Nanobody variants against a DUF2158 domain-containing protein

The target is a DUF2158 domain-containing protein from Pseudomonadota: MSFQVGDVVQLNSGGPAMTVTHVGEKKFQHGGVAPIVACTWFEGTKLNKDTFKPEILSKVEKQA

The starting nanobody, numbered sequentially rather than by an antibody scheme: EVQLVESGGGLVKPGGSLRLSCAASGRIDSDYVLAWFRQAPGKEREFVSAIYSSGFATYADSVKGRFTISRDNAKNSLYLQMNSLRAEDTAVYYCAAFDLGDGLSRTGARSYWGQGTLVTVSS

Folding the sequences together gives this model.
Amino acid sequence: MSFQVGDVVQLNSGGPAMTVTHVGEKKFQHGGVAPIVACTWFEGTKLNKDTFKPEILSKVEKQA
Amino acid sequence: EVQLVESGGGLVKPGGSLRLSCAASGRIDSDYVLAWFRQAPGKEREFVSAIYSSGFATYADSVKGRFTISRDNAKNSLYLQMNSLRAEDTAVYYCAAFDLGDGLSRTGARSYWGQGTLVTVSS
């Protein structure tokens, strides 16, 4: 599944809706690459941020 | 350090429109998320809308289709166009800026807040 900046996503395990802020790759020391997805989400007045592997995320129906 | 000053609040009848402005002093040229929050009397401050450096905007369900957030990086300013206003939109509206830093840190974003501007929607 491919993601783009501005997508609204959720962890497959549940949790809050999050906004994708960056899509990129992590390079391993032994070669190879893995995609990463940086996300933000609000919790009250706090903006949280983290990065995730795309396979644990799903797009959700969220209007602008 | 970022300082934010809101303006444009006032009294408006239901169905009317207002445009809020937020002037930022200091640099917001890093990866900042700009947002509007509001606080009605006796309620907690709640999310209204945010706009990311990419231009992507998100909205609380209660304001979708009625409110439009925008930012003008040249003027260092954030705006909220509010249409089809309802009595329940009455609140103090706050401008906020969230500094994401390098974007890879797993800590919460540093936040900066304005003083608020009052919007009253009443017959």

Every structure and outcome here is computed, and none is confirmed by experiment.

1. The first edit is L100I, in the binder's CDR3. By the model's reckoning, it binds about as well as the starting design, which is kept. Leucine lies against target T40 and isoleucine against target T21, while both make a backbone hydrogen bond to target K49. These similarly sized hydrophobic side chains seem to trade one contact for another.

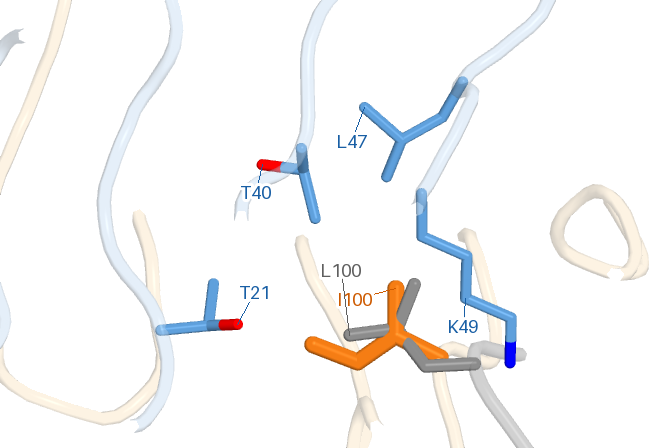
L100I near target T21, T40, L47 and K49, with the old side chain gray, the new one orange and target residues blue. Only one of the repeated predictions is pictured each time, with dashes for its possible hydrogen bonds; the description keeps to bonds found in a majority of the models.

2. This design combines A35V in CDR1 with Y52A and F56N in CDR2. Predicted binding is far weaker than for the start. Binder A35 only grazes target F42, but Y52 covers target T19 and T21 and hydrogen-bonds to T40, and binder F56 rests on target G6 and T19. The variant cannot be placed reliably. Losing both rings is a plausible cause, though the edits are not separated.

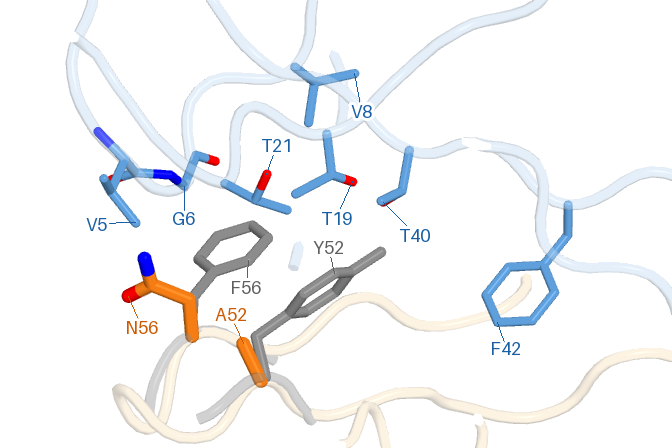
Y52A and F56N laid onto the earlier pose, near target G6, T19, T21 and T40.

3. Next comes L100Y in CDR3, and the prediction is that it binds worse than the start. No dependable pose shows what becomes of leucine's contacts with target T40 and K49. Since isoleucine is tolerated, the larger, more polar ring may be a poor fit.

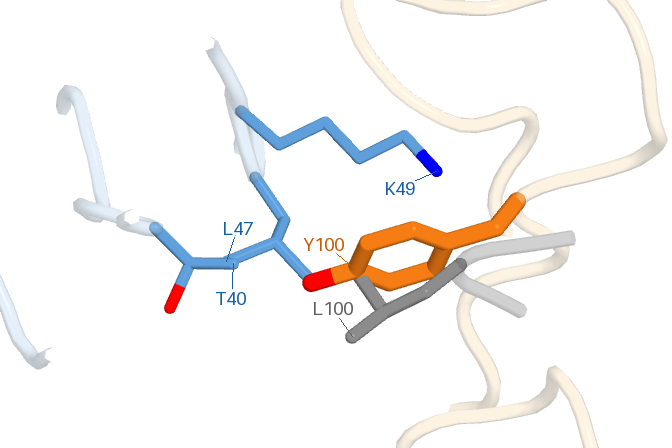
L100Y with target T40, L47 and K49.

4. For F98P, R106G and G108L, all in CDR3, the computed result is a large loss relative to the start. Originally, binder F98 sits against target F42 and L47, binder R106 forms a salt bridge with target D50, and binder G108 makes little contact. The new arrangement is uncertain. Proline and glycine remove interacting side chains and could reshape the loop, but no single edit can be blamed.

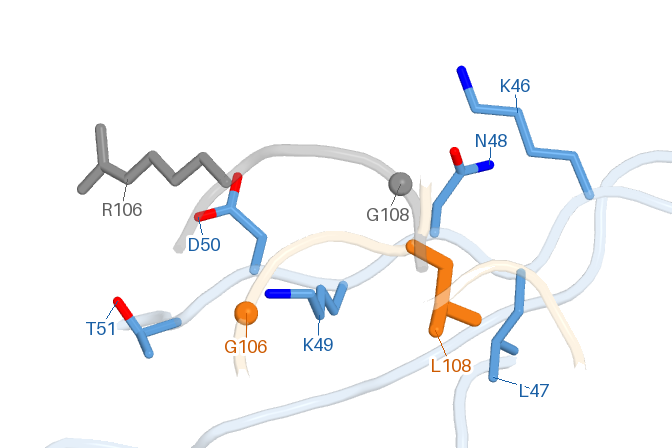
G108L and R106G laid onto the earlier pose, along target K46 to T51.

5. Y52N in CDR2 comes with F98V and R106Y in CDR3. The model rates this a far weaker binder than the start and finds no trustworthy pose. The edits remove the rings facing target T19 and T21 and target F42 and L47, along with the charge paired with target D50. Lost aromatic packing is a reasonable guess at the cause.

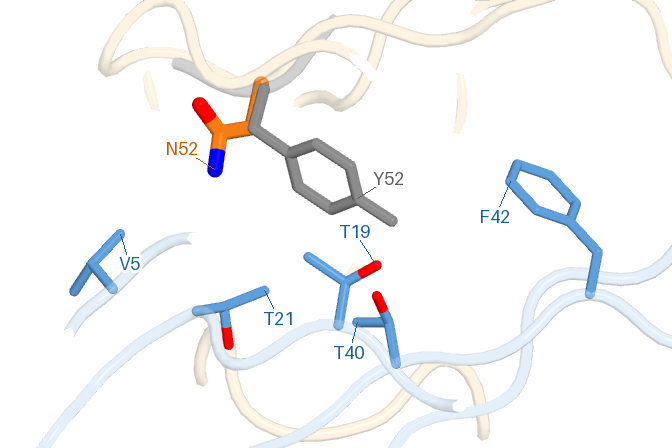
Y52N laid onto the earlier pose, near target T19, T21 and T40.

6. With R106N alone in CDR3, predicted binding strength seems level with the start. Asparagine still lies against target D50 but cannot form the salt bridge. That charge pair appears dispensable, which suggests that its loss is not the main trouble in designs 4 and 5.

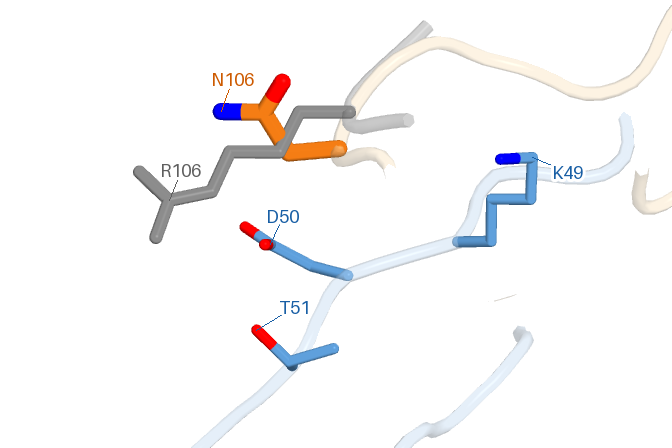
R106N with target K49, D50 and T51.

7. Take S105Q in CDR3: it is expected to bind about the same as the start. Serine and glutamine both merely brush target K49. Elsewhere, target L47 loses its packing with binder A109 and gains packing with binder L100, apparently an even exchange.

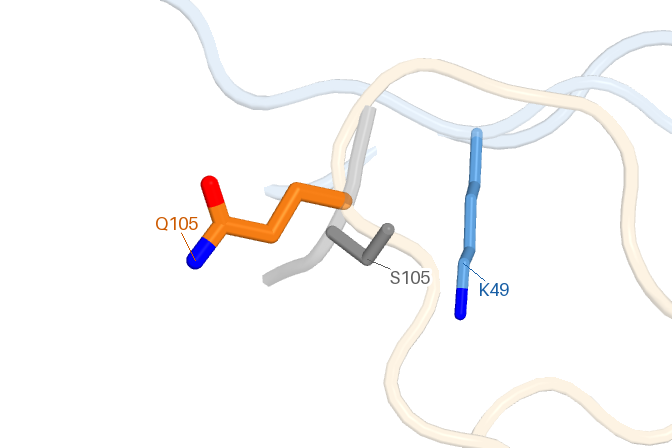
S105Q beside target K49.

8. For T107Q in CDR3, the computed result is parity, so the start remains the best design so far. Glutamine, like threonine, hardly engages target K49. A longer polar side chain seems to find no useful partner here.

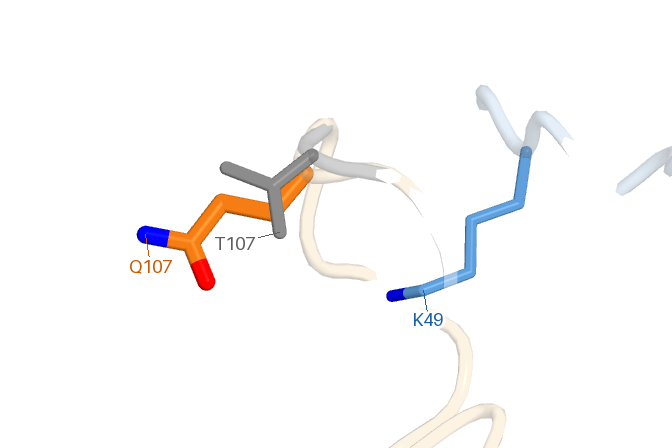
T107Q beside target K49.

9. T107G edits the same position. By the model's reckoning, this is a stronger binder, and it becomes the best design so far. Where threonine only skims target K49, glycine forms a backbone-to-backbone hydrogen bond with it. Binder S105 also gains a hydrogen bond to that lysine, while binder A109 loses packing with target L47. Glycine can adopt backbone angles that are difficult for threonine or glutamine, which probably lets the loop settle against the target strand.

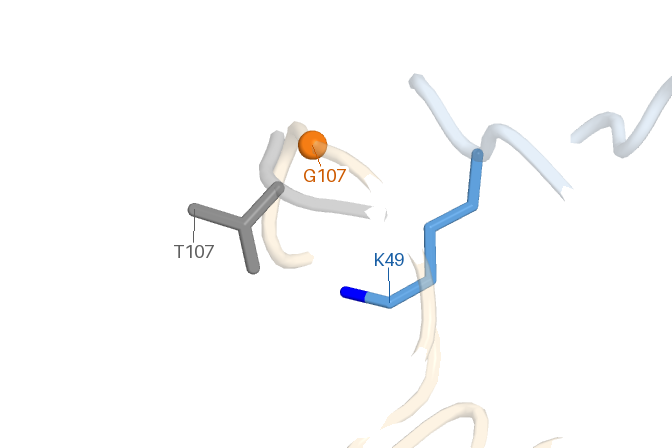
T107G beside target K49.

10. With T107G carried forward, the next edit is R106K. Modelled binding strength is level with the best design so far, so arginine stays. In this background arginine simply rests against target D50, and lysine, also long and positively charged, does likewise.

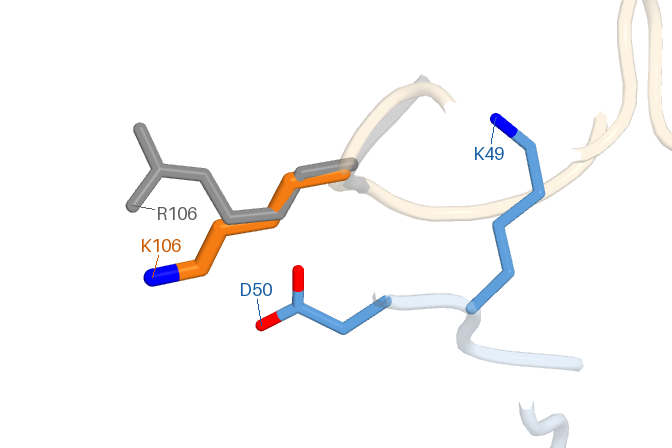
R106K with target K49 and D50.

11. As for R106S, it is predicted to bind about the same as the best design so far and is not kept. A hydrogen bond to target D50 replaces arginine's packing. With asparagine, lysine and serine all tolerated, neither length nor charge seems essential here.

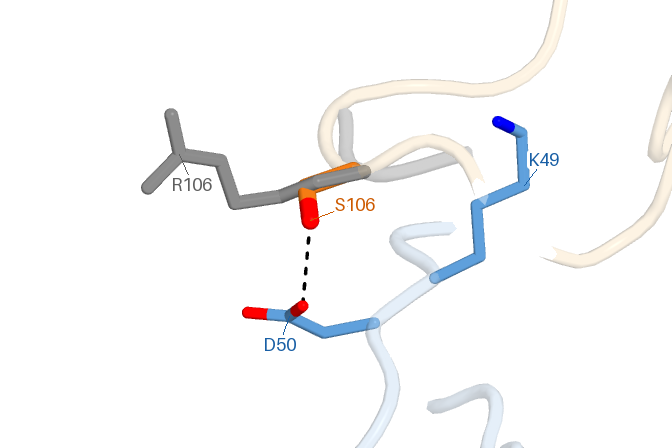
R106S with target K49 and D50.

12. Y52N in CDR2 is now examined alone, and the computed result is a large loss against the best design so far. Tyrosine spreads over target T19, T21 and T40 and hydrogen-bonds to T40, whereas asparagine only grazes target V5. A ring tipped with a hydroxyl plausibly suits threonines, which offer both methyl and hydroxyl groups, and asparagine seems too short to substitute.

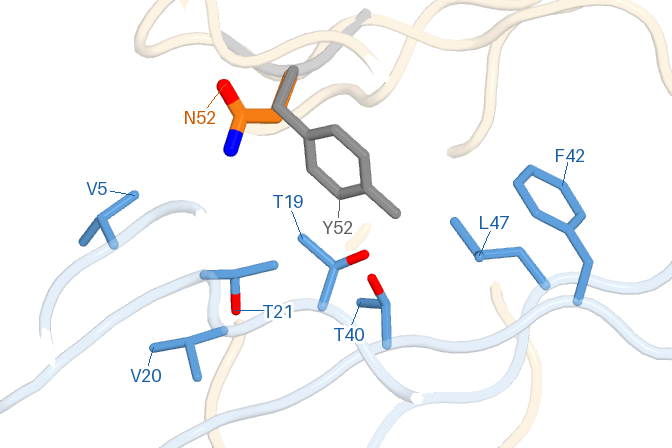
Y52N with target V5, T19, T21 and T40.

13. The edit is A35M in CDR1. The model makes it a far weaker binder than the best design so far, with no reliable placement. Alanine has no lasting target contact, so lost contacts do not explain this. Methionine may crowd the nanobody's neighbouring side chains, as valine might in design 2.

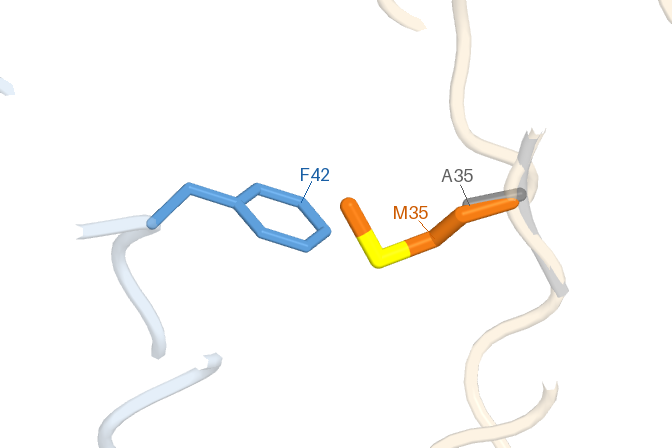
A35M laid onto the earlier pose, near target F42.

14. For T58R in CDR2, predicted binding strength is higher, and this becomes the best design so far. Threonine scarcely reaches target T19, Q63 and A64, while arginine hydrogen-bonds to T19 and lies against A64. Its length and hydrogen-bond donors likely bridge the gap, outweighing the packing lost between binder L100 and target K49.

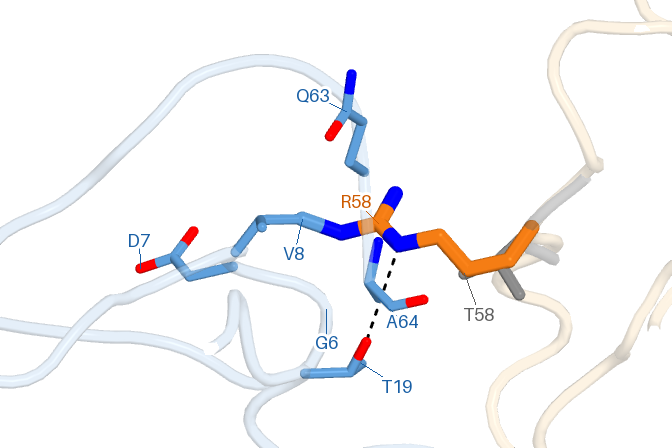
T58R with target T19, Q63 and A64.

15. Now consider F56Y and R58Q in CDR2 with G107Q in CDR3: the variant is expected to bind far worse than the best design so far. The ring at 56 keeps target T19 but leaves G6 for V8 and K62. Binder Q58 lacks the hydrogen bond to target T19, and binder positions 105 and 107 lose theirs to target K49. Binder L100 gains a backbone bond to K49, and binder L104 moves from target T51 to H22 and G24. Undoing both earlier gains probably contributes, though F56Y cannot be judged separately.

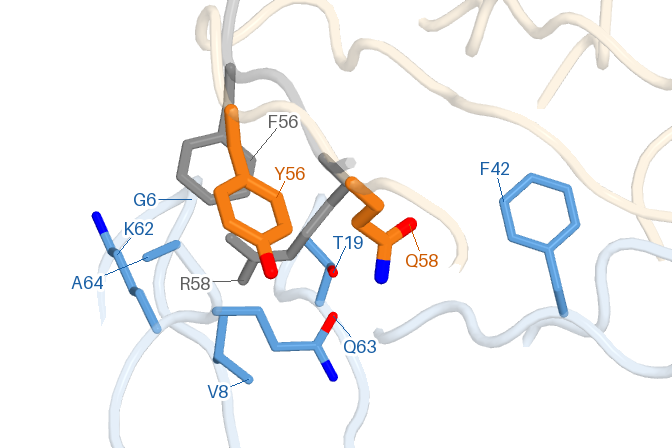
F56Y and R58Q with target G6, V8, T19, K62 and A64.

16. For F98Y in CDR3, the modelled result is parity with the best design so far, and phenylalanine stays. Tyrosine preserves the packing with target F42 and L47, and also touches target T45 and hydrogen-bonds to its backbone. The new bond may only repay the cost of taking a hydroxyl out of water.

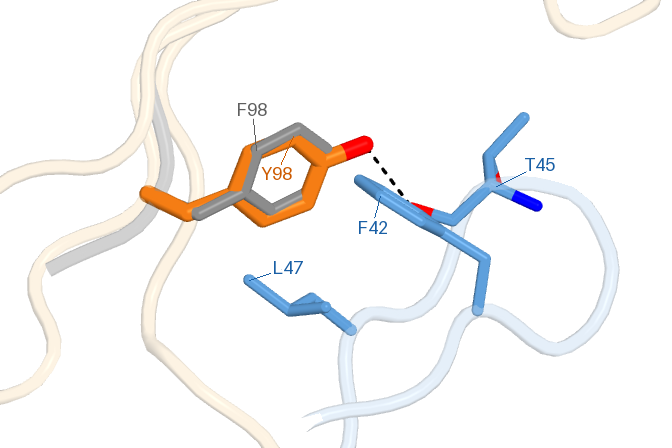
F98Y with target F42, T45 and L47.

17. L100Y returns, now alongside binder R58 and G107. By the model's reckoning, it binds far more weakly than the best design so far. Tyrosine keeps leucine's packing with target T21 and T40 and adds K49, and binder A109 regains target L47, but binder Y52 loses its packing with target T40. The larger ring may crowd Y52, although the contacts alone do not explain so large a drop.

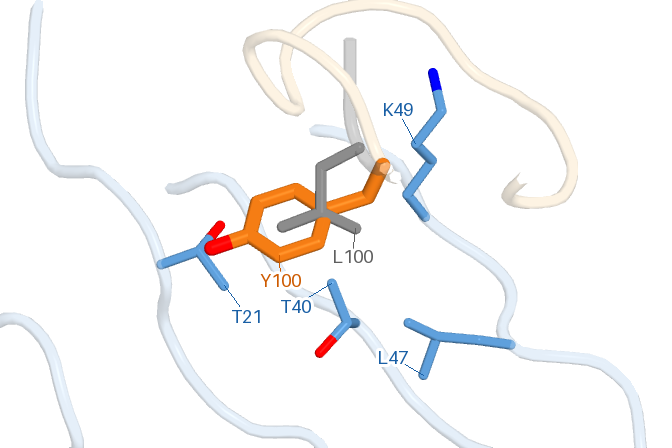
L100Y with target T21, T40, L47 and K49.

18. With R58F in CDR2, computed binding strength is far lower than for the best design so far. Phenylalanine still meets target A64, but its ring cannot hydrogen-bond to target T19, and binder Y52 again loses packing with target T40. Threonine also lacks that hydrogen bond, so the rigid ring may carry a further cost of its own.

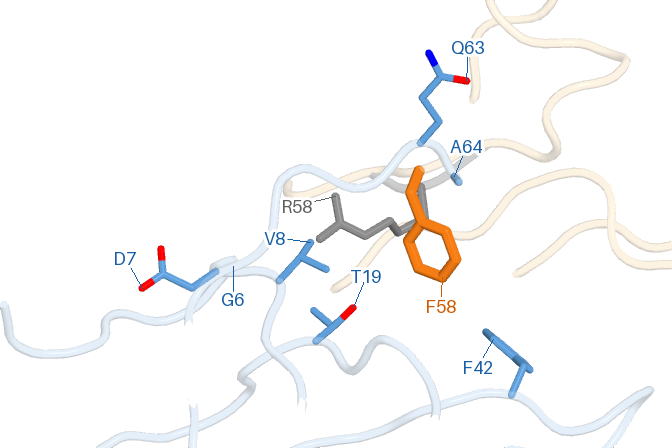
R58F with target T19, F42 and A64.

19. This design joins A57T in CDR2 with G103Y and G108Y in CDR3. It is predicted to bind better than the best design so far, and all three edits are kept. Both glycines have only glancing contacts, whereas binder Y103 rests on target H22 and I36 and hydrogen-bonds to the E25 backbone, and binder Y108 lies against target K46 and N48. Position 57 has no steady contact before or after. Binder L100 gains a backbone bond to target K49 and binder A109 packs with target L47, while binder Y52 and L104 lose packing with target T40 and T51, respectively. The added aromatic surface is a likely reason for the gain, but no edit is isolated.

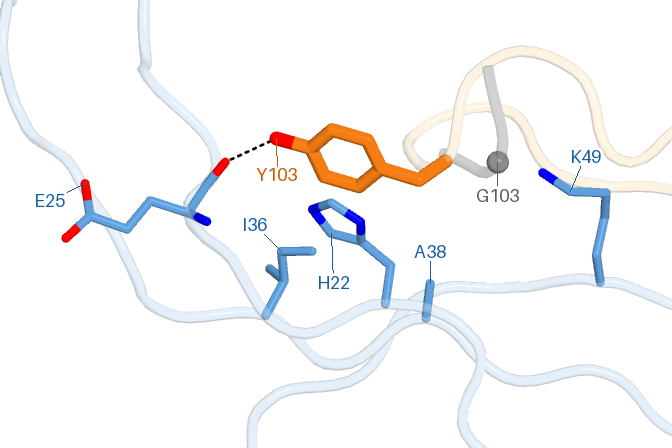
G103Y with target H22, E25 and I36.

Design 19 is the best overall, carrying A57T, T58R, G103Y, T107G and G108Y. It is predicted to bind far better than the start, with a confidently modelled interface.

Its sequence is: EVQLVESGGGLVKPGGSLRLSCAASGRIDSDYVLAWFRQAPGKEREFVSAIYSSGFTRYADSVKGRFTISRDNAKNSLYLQMNSLRAEDTAVYYCAAFDLGDYLSRGYARSYWGQGTLVTVSS

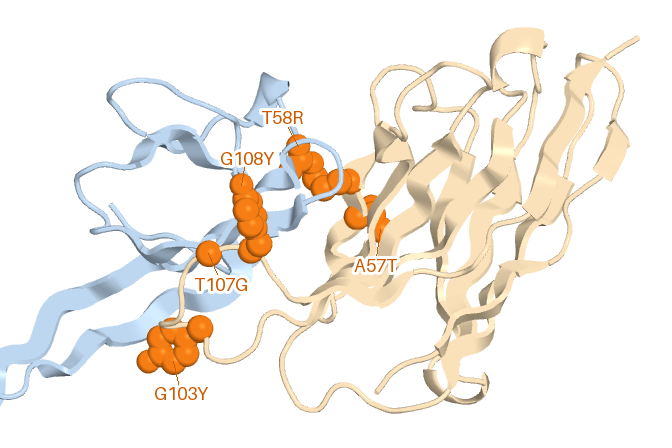
The whole final complex, with the target pale blue, the binder pale orange and side chains that differ from the start as orange spheres.

The predictions favor a binder that covers target F42, T45 and L47 with largely hydrophobic side chains, here binder V33, F37, R45, F47, A50, F98, A109 and W113. Tyrosine serves equally well at 98. Facing target T19, T21 and T40, they favor tyrosine at binder 52, arginine at 58 and leucine or isoleucine at 100, with binder F56 nearby on target G6.

Along the target strand bearing L47 and K49, they favor backbone hydrogen bonds from CDR3, helped by glycine at 107. Tyrosines at binder 103 and 108 are favored as a set with T57, while 106 accepts several polar side chains. The predictions argue against shrinking binder Y52, enlarging A35, and placing phenylalanine at 58 or tyrosine at 100. Removing the ring at 56 or 98 also looks risky, although that evidence comes only from combined edits.